The target is the cell shape determination protein CcmA.

Target sequence: MFSKRVKPPQNFGDIRAFLGEGTSFSGTLQFEGTVRLDGRFEGDISGGDLLIIGETATVRADIKVGSLVVGGRLEGNIVARKRVEILSTAQVSGSIKTSSLIVCDGAALNGSCEMRREEAKVVHLNQKRGDEAQGIGLR

Starting binder: SELWYVVLRIRHGEVPMSLSLKPAESAAEARRELRRMREQFARAGYDVDDENISFEIFDEAEFAAFQAELNQ

In silico complex, binder last:
Amino acid sequence: MFSKRVKPPQNFGDIRAFLGEGTSFSGTLQFEGTVRLDGRFEGDISGGDLLIIGETATVRADIKVGSLVVGGRLEGNIVARKRVEILSTAQVSGSIKTSSLIVCDGAALNGSCEMRREEAKVVHLNQKRGDEAQGIGLR
Amino acid sequence: SELWYVVLRIRHGEVPMSLSLKPAESAAEARRELRRMREQFARAGYDVDDENISFEIFDEAEFAAFQAELNQ
């Protein structure tokens, strides 16, 4: 069995900031743009357009971001203004408030989900309104 | 007791980031946590001596000013 530590990118300007495997922090992360986490984090995460929780990450946090993609383990209260995508490898528990939720086959999701319609969005069409939550991936 | 905040700031490119650790209850604890964070980032491949990366310890007043600065 060969164990190898993954070397993350060394600059933030051309990609995404991240915490590598084996790192562990507790506190508050604030960012702009896109951030990827691959280590262990506990606390609060806010800001940014996109947060990516990689397959090797374990996160226990209250999260307030634009969009969220989860491939790892996540526990907490999640507010994503646009979208949450829970990948096949993910284990998510807690609460989710978002406008769009996608749960891939194989994902584990425990807790509650609140789907928010865009406020001030009154569409005067005969099209069916999404009174029911999209991406109802409970179970 | 006074709280002390260990703060990492990265100002590289267009992706600014700050990470503030859970507050410490003493300056000695804060210094220990700062060393730990710096070591972890170095092992992760960051150039921790880069001029765009700073590791700082703030008292409560300094931390409040820092947070107000971020919200501008």

All structures and binding effects described here are model predictions, and experiments might show something different.

## Trial 1: M17->D/R36->E/Y46->M/L70->M

In the starting binder, the first template, strand residue M17 packs against target L29 and F31, and helix residue R36 hydrogen-bonds to the backbone of target S24. Y46 grazes target A17 and F18, and L70 grazes target Q30. The four substitutions are expected to hurt binding badly, and no reliable pose emerges. Putting a carboxylate against hydrophobic side chains at position 17 is a plausible cause, though it is not tested alone.

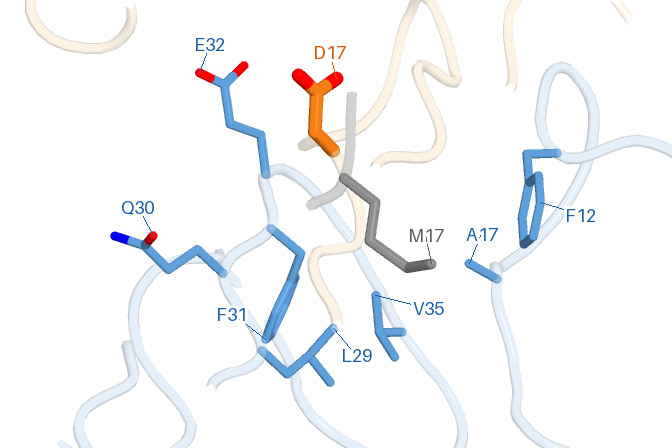
M17->D is overlaid on the template's pose near target L29, F31 and V35, with the old side chain gray, the new one orange and target residues blue. In every panel, a dashed line is a polar contact in that particular model; the text counts only contacts that most of the models share.

## Trial 2: K22->D

Binder K22, in the loop just past the interface strand, rests against target S26 and shares a backbone hydrogen bond with it. Aspartate here is expected to help, and this variant becomes the template. D22 keeps both contacts and adds a hydrogen bond to S26, probably because its short side chain holds an acceptor near the serine hydroxyl.

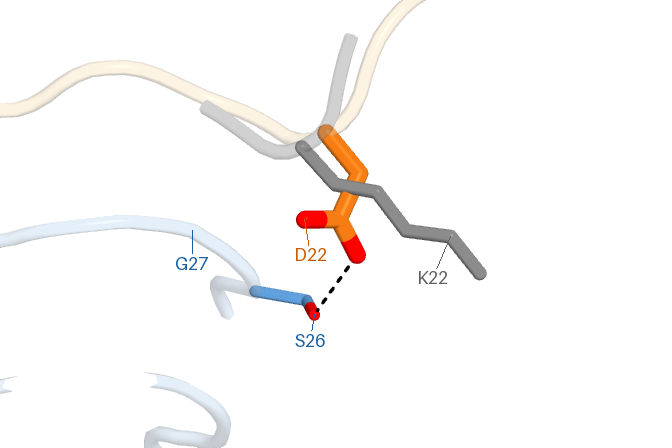
K22->D is shown with target S26 and G27.

## Trial 3: R43->Y/A44->P

Both positions lie in the binder's first helix, where R43 has no lasting target contact and A44 only brushes target P8. The pair is expected to hurt, so the template stays. Y43 reaches target A17 and P44 meets target F18, but the binder shifts. Its M17 loses target F18, and its F41 loses target F18 and F25. Proline may distort the helix, and the new contacts seem a poor trade for the old.

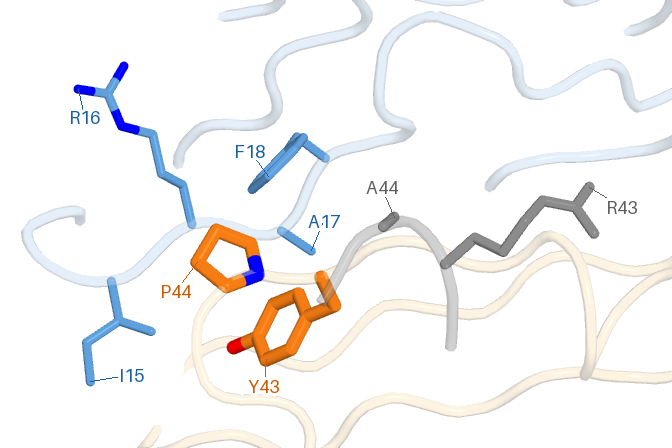
R43->Y/A44->P is shown near target R16, A17 and F18, with the old binder overlaid on the new pose.

## Trial 4: H12->L

H12, on the binder's first strand, makes no persistent contact with the target. Leucine is expected to hurt and is not kept. It makes no persistent contact either, so the interface offers no explanation.

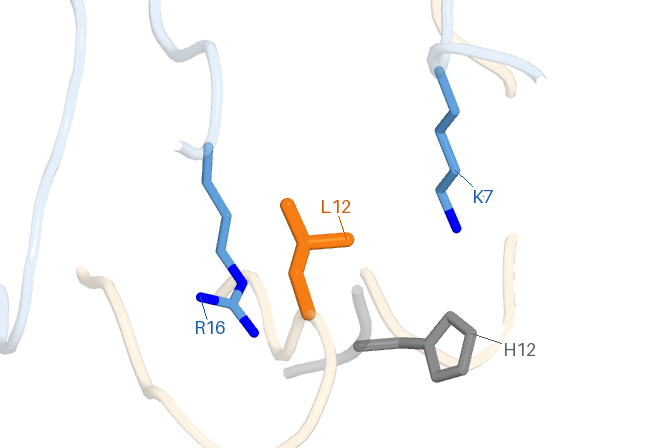
H12->L is shown near target K7 and R16, with the old binder overlaid on the new pose.

## Trial 5: L21->I

Binder L21, at the end of the interface strand, packs against target F25. The change to its isomer is expected to hurt severely. I21 lies against target S26 instead, and a new hydrogen bond from binder Q40 to the backbone of target S24 does not compensate. Isoleucine branches closer to the backbone, which likely keeps it from meeting the F25 ring as leucine does.

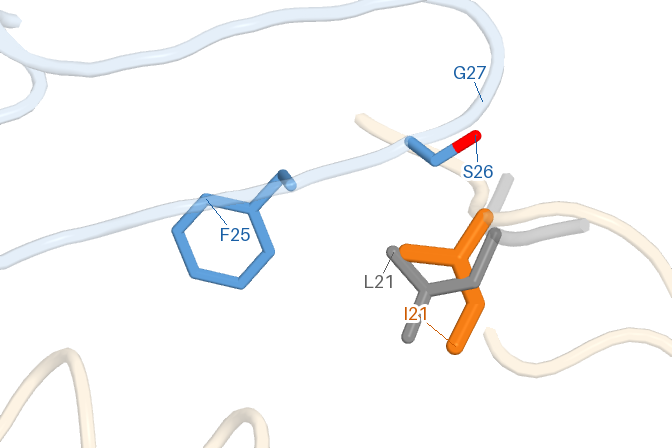
L21->I is shown with target F25, S26 and G27.

## Trial 6: P16->N

At the strand's other end, binder P16 touches target E32 and pairs with it through the backbone. Asparagine is expected to make little difference, and the template is unchanged. N16 keeps those contacts and adds a hydrogen bond to E32, while binder Q40 bonds to the backbone of target S24. Such bonds may gain little when they merely replace bonds to water.

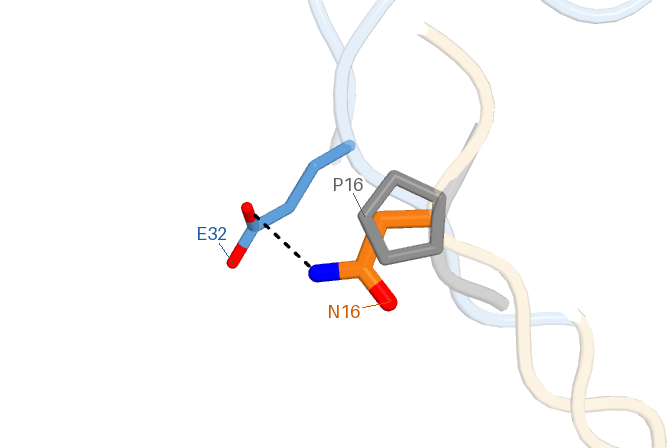
P16->N is shown with target E32.

## Trial 7: S18->H/D22->Y

Binder S18 pairs with the backbone of target Q30, and D22 holds target S26 through both backbone and side chain. A large predicted penalty follows: the pair is expected to hurt. H18 keeps its backbone bond, but Y22 simply lies against target S26 and G27, with both hydrogen bonds gone. The pose shifts, and binder Q40 and Y46 bond to the backbones of target S24 and F18, respectively. Tyrosine may be too bulky here, although histidine could share the blame.

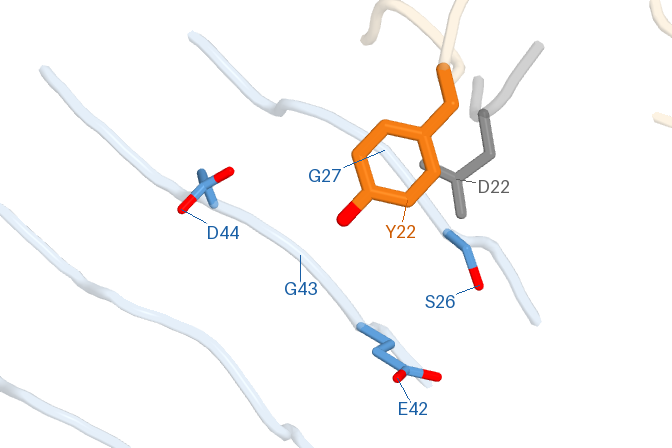
D22->Y is shown with target S26, G27 and E42 to D44.

## Trial 8: E14->L/M17->F/D22->E/L70->F

In the template, M17 packs against target F18 and F31, D22 bonds to target S26, and E14 and L70 barely reach target E32 and Q30, respectively. This set is expected to hurt badly. E22 preserves the S26 contacts, F70 meets Q30, and L14 has no lasting partner. The pose moves, with F17 now against target A17, L29 and V35. Binder H12 gains target R16, and Q40 bonds to target S24. A rigid ring may fit poorly where flexible methionine sat, but the causes cannot be separated.

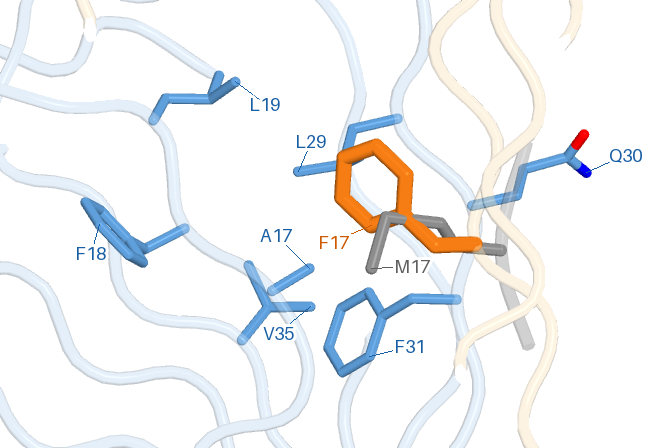
M17->F is shown among target A17, F18, L29, F31 and V35.

## Trial 9: E14->R/S18->G/L19->E/D22->N

Binder L19 sits mid-strand among target F18, F25, L29 and F41. S18 and D22 bond to target Q30 and S26, respectively, and E14 grazes target E32. Together the substitutions are expected to hurt greatly, leaving no trustworthy pose. Burying glutamate in that hydrophobic cluster is probably costly, and glycine may also loosen the strand.

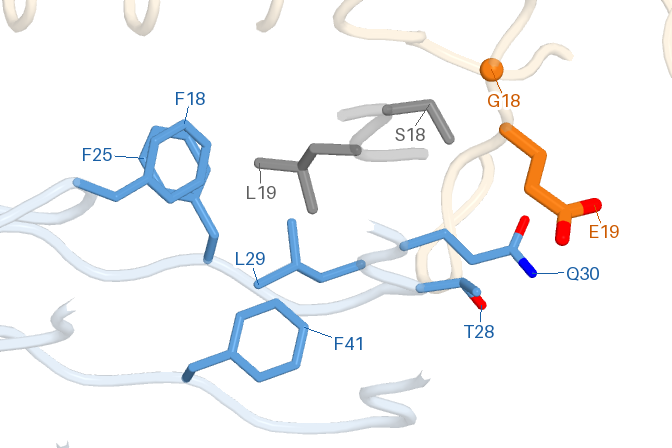
L19->E and S18->G are overlaid on the template's pose near target F18, F25, L29, Q30 and F41.

## Trial 10: D22->T/A44->M

Binder D22 bonds to target S26, while A44 on the first helix hardly reaches target P8. The pair is expected to help and is carried forward. T22 keeps the hydrogen bonds and adds one to the S26 backbone. M44 packs against target L19 and T23 and bonds through its backbone to target R16, while binder Q40 loses T23. Methionine plausibly covers surface that alanine cannot reach, though either substitution could supply the gain.

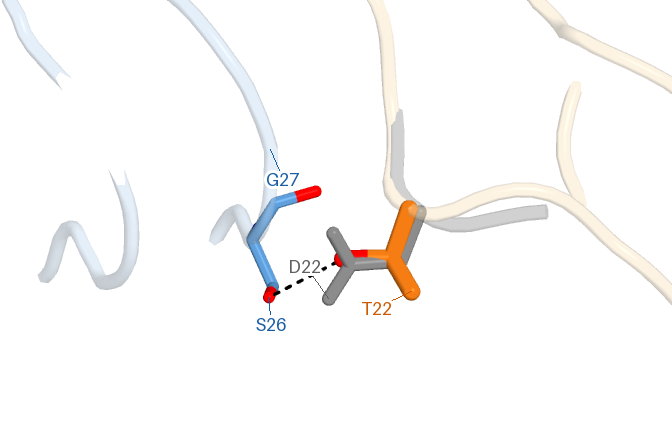
D22->T is shown with target S26 and G27.

## Trial 11: E14->N/L21->I/R36->I/G45->N

Of these binder residues, only L21 has a firm contact, with target F25. R36 skims target S24 and F25, while E14 and G45 have no regular partners. The combination is expected to hurt heavily, and its pose is uncertain. Given trial 5, L21->I could be enough to explain this.

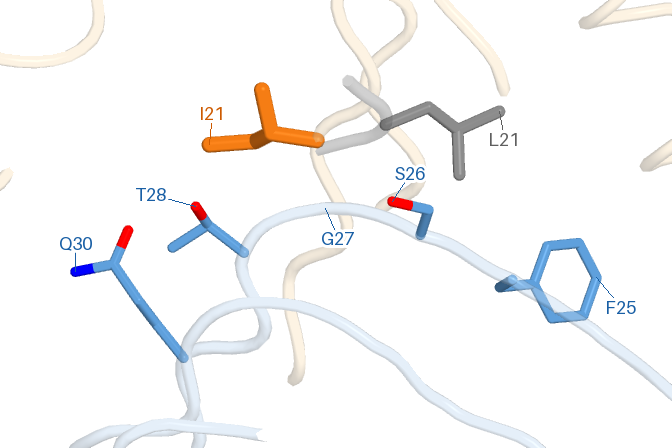
L21->I is overlaid on the template's pose near target F25, S26 and G27.

## Trial 12: L21->V

This trial changes only binder L21, the partner of target F25. Valine is expected to hurt sharply, with no dependable pose. Like isoleucine, it branches at the beta carbon, and it is smaller too. The position appears to need leucine's shape and reach as well as its hydrophobicity.

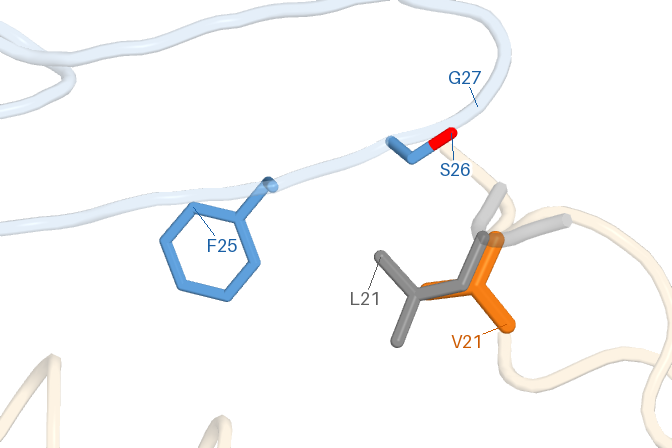
L21->V is overlaid on the template's pose near target F25, S26 and G27.

## Trial 13: E14->R/M17->G

Binder E14 has no lasting contact, whereas M17 lies against target F18, L29 and F31. The pair is expected to hurt badly, and the binder cannot be placed with confidence. Glycine removes the hydrophobic side chain and favors strands poorly, making it the likelier cause, though R14 is not cleared.

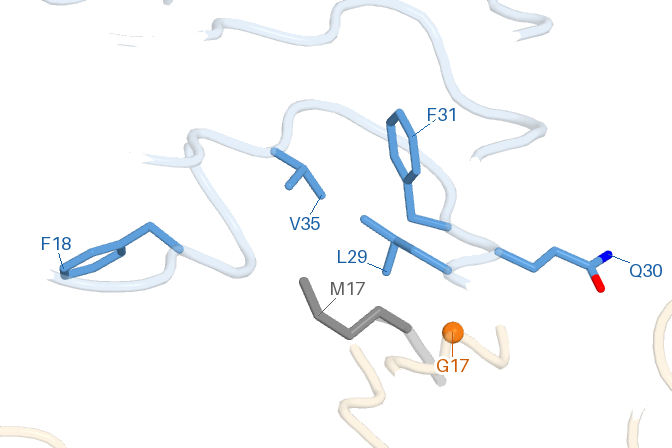
M17->G is shown with target F18, L29, F31 and V35.

## Trial 14: M17->I/L19->V/L21->A/L70->I

Binder M17, L19 and L21 together cover target F18, F25, L29, F31 and F41, while L70 brushes target Q30. These substitutions are expected to hurt severely, and no credible pose results. All three strand residues stay nonpolar but lose reach, which probably leaves the target's hydrophobic surface poorly filled.

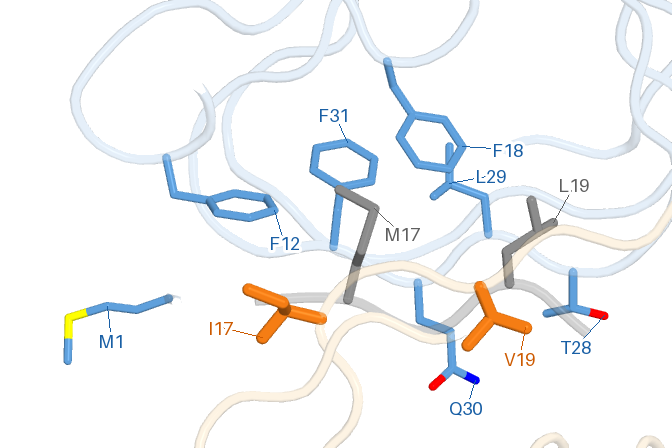
L19->V and M17->I are shown near target F18, L29 and F31.

## Trial 15: I10->Q/G45->S

I10, on the binder's first strand, packs against target F18, and loop residue G45 has no regular contact. The pair is expected to hurt considerably and is dropped. Q10 loses F18. S45 touches target R5, binder V15 gains target R16, and Q40 gains target T23 and S24. The lost hydrophobic contact may matter, or the substitutions may strain the binder's own fold.

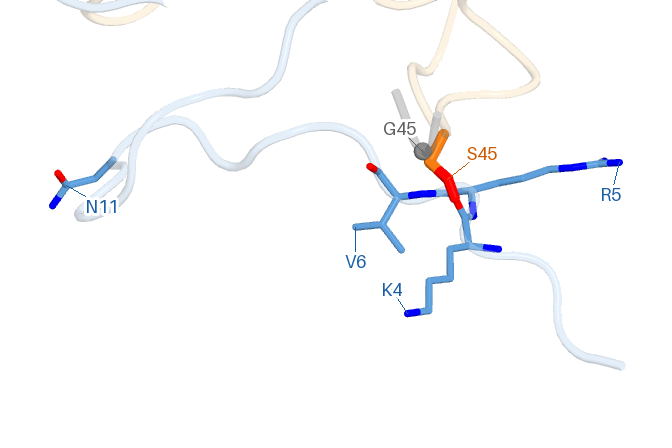
G45->S is shown with target K4, R5, V6 and N11.

## Trial 16: P16->K/S18->T/T22->D/Q40->E

Binder P16, S18 and T22 pair with the backbones of target E32, Q30 and S26, respectively. T22 makes further bonds to S26, and helix residue Q40 packs against target F25. The set is expected to help and becomes the template. The backbone pairing survives, D22 regains its earlier S26 contacts, E40 still meets F25, and binder M44 adds target G20. Lysine may complement the charge of E32, and threonine suits strands, but no single substitution can be credited.

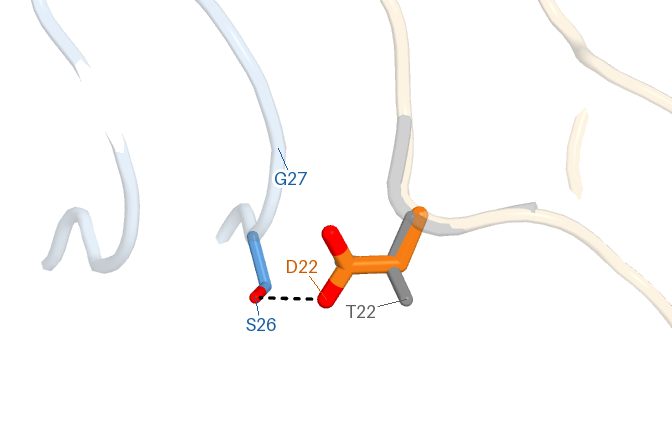
T22->D is shown with target S26 and G27.

## Trial 17: I10->M/Y46->N

In this template, I10 has no steady target contact, and loop residue Y46 grazes target A17 and F18. The pair is expected to leave binding about the same and is not adopted. M10 reaches target F18, N46 has no lasting partner, and binder M17 loses target F31. The gain and losses may cancel.

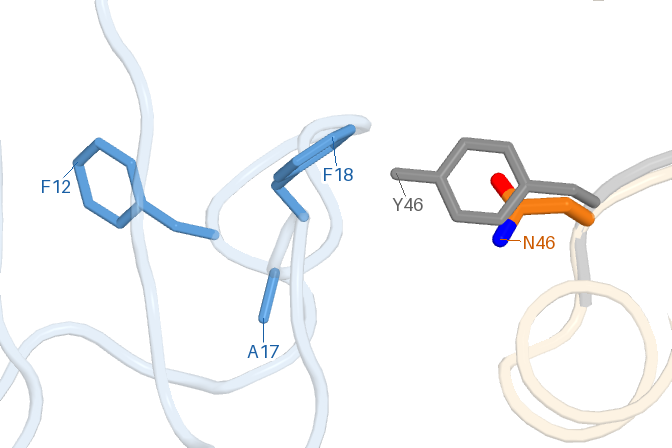
Y46->N is shown with target F12, A17 and F18.

## Trial 18: T18->V

Binder T18 pairs with target Q30 through the backbone. Valine is expected to have little effect, so threonine stays. V18 keeps the same bond, suggesting that the hydroxyl contributes little.

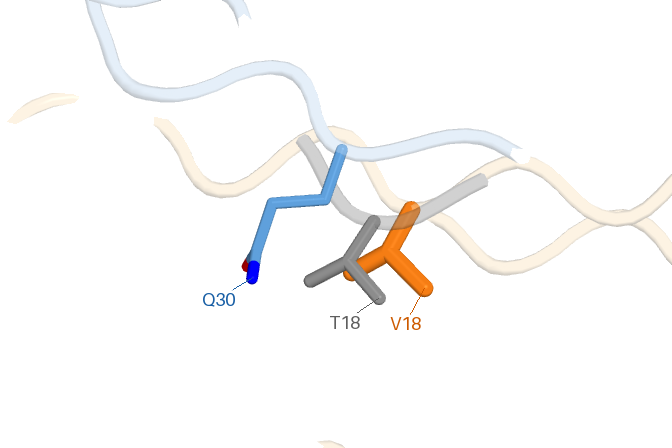
T18->V is shown with target Q30.

## The resulting design

The best design comes from trial 16 and carries P16->K/S18->T/K22->D/Q40->E/A44->M relative to the start. It is predicted to bind far better than the starting binder, with a confidently modelled interface.

Final binder: SELWYVVLRIRHGEVKMTLSLDPAESAAEARRELRRMREEFARMGYDVDDENISFEIFDEAEFAAFQAELNQ

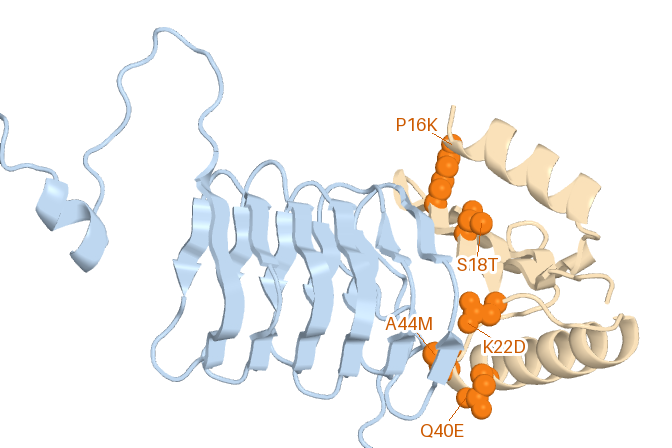
The whole complex is shown with the target pale blue, the binder pale orange and the side chains that differ from the start as orange spheres.

## What CcmA wants from a binder

The predictions favor a strand that pairs with the target's own, with binder positions 16, 18, 20 and 22 bonding to the backbones of target E32, Q30, T28 and S26. Position 16 accepts proline, asparagine or lysine, and position 18 serine, threonine or valine. Position 22 does best with a short hydrogen-bonding side chain, aspartate or threonine.

The intervening residues carry the hydrophobic contact: binder M17 against target F18 and F31, L19 against target F25, L29 and F41, and L21 against target F25. Every variant that alters one of them is predicted to be much worse, though only L21 is tested alone. From the first helix, binder M37, E40 and F41 also cover target F25, and M44 reaches target L19, G20 and T23. In the second helix, L70 and N71 contact target Q30.

The predictions argue against charged, shortened or beta-branched residues at 17, 19 and 21. Less directly, they disfavor aromatic rings at 17 and 22 and proline at 44. Extra peripheral contacts do not appear to repay the loss of strand pairing or central hydrophobic packing.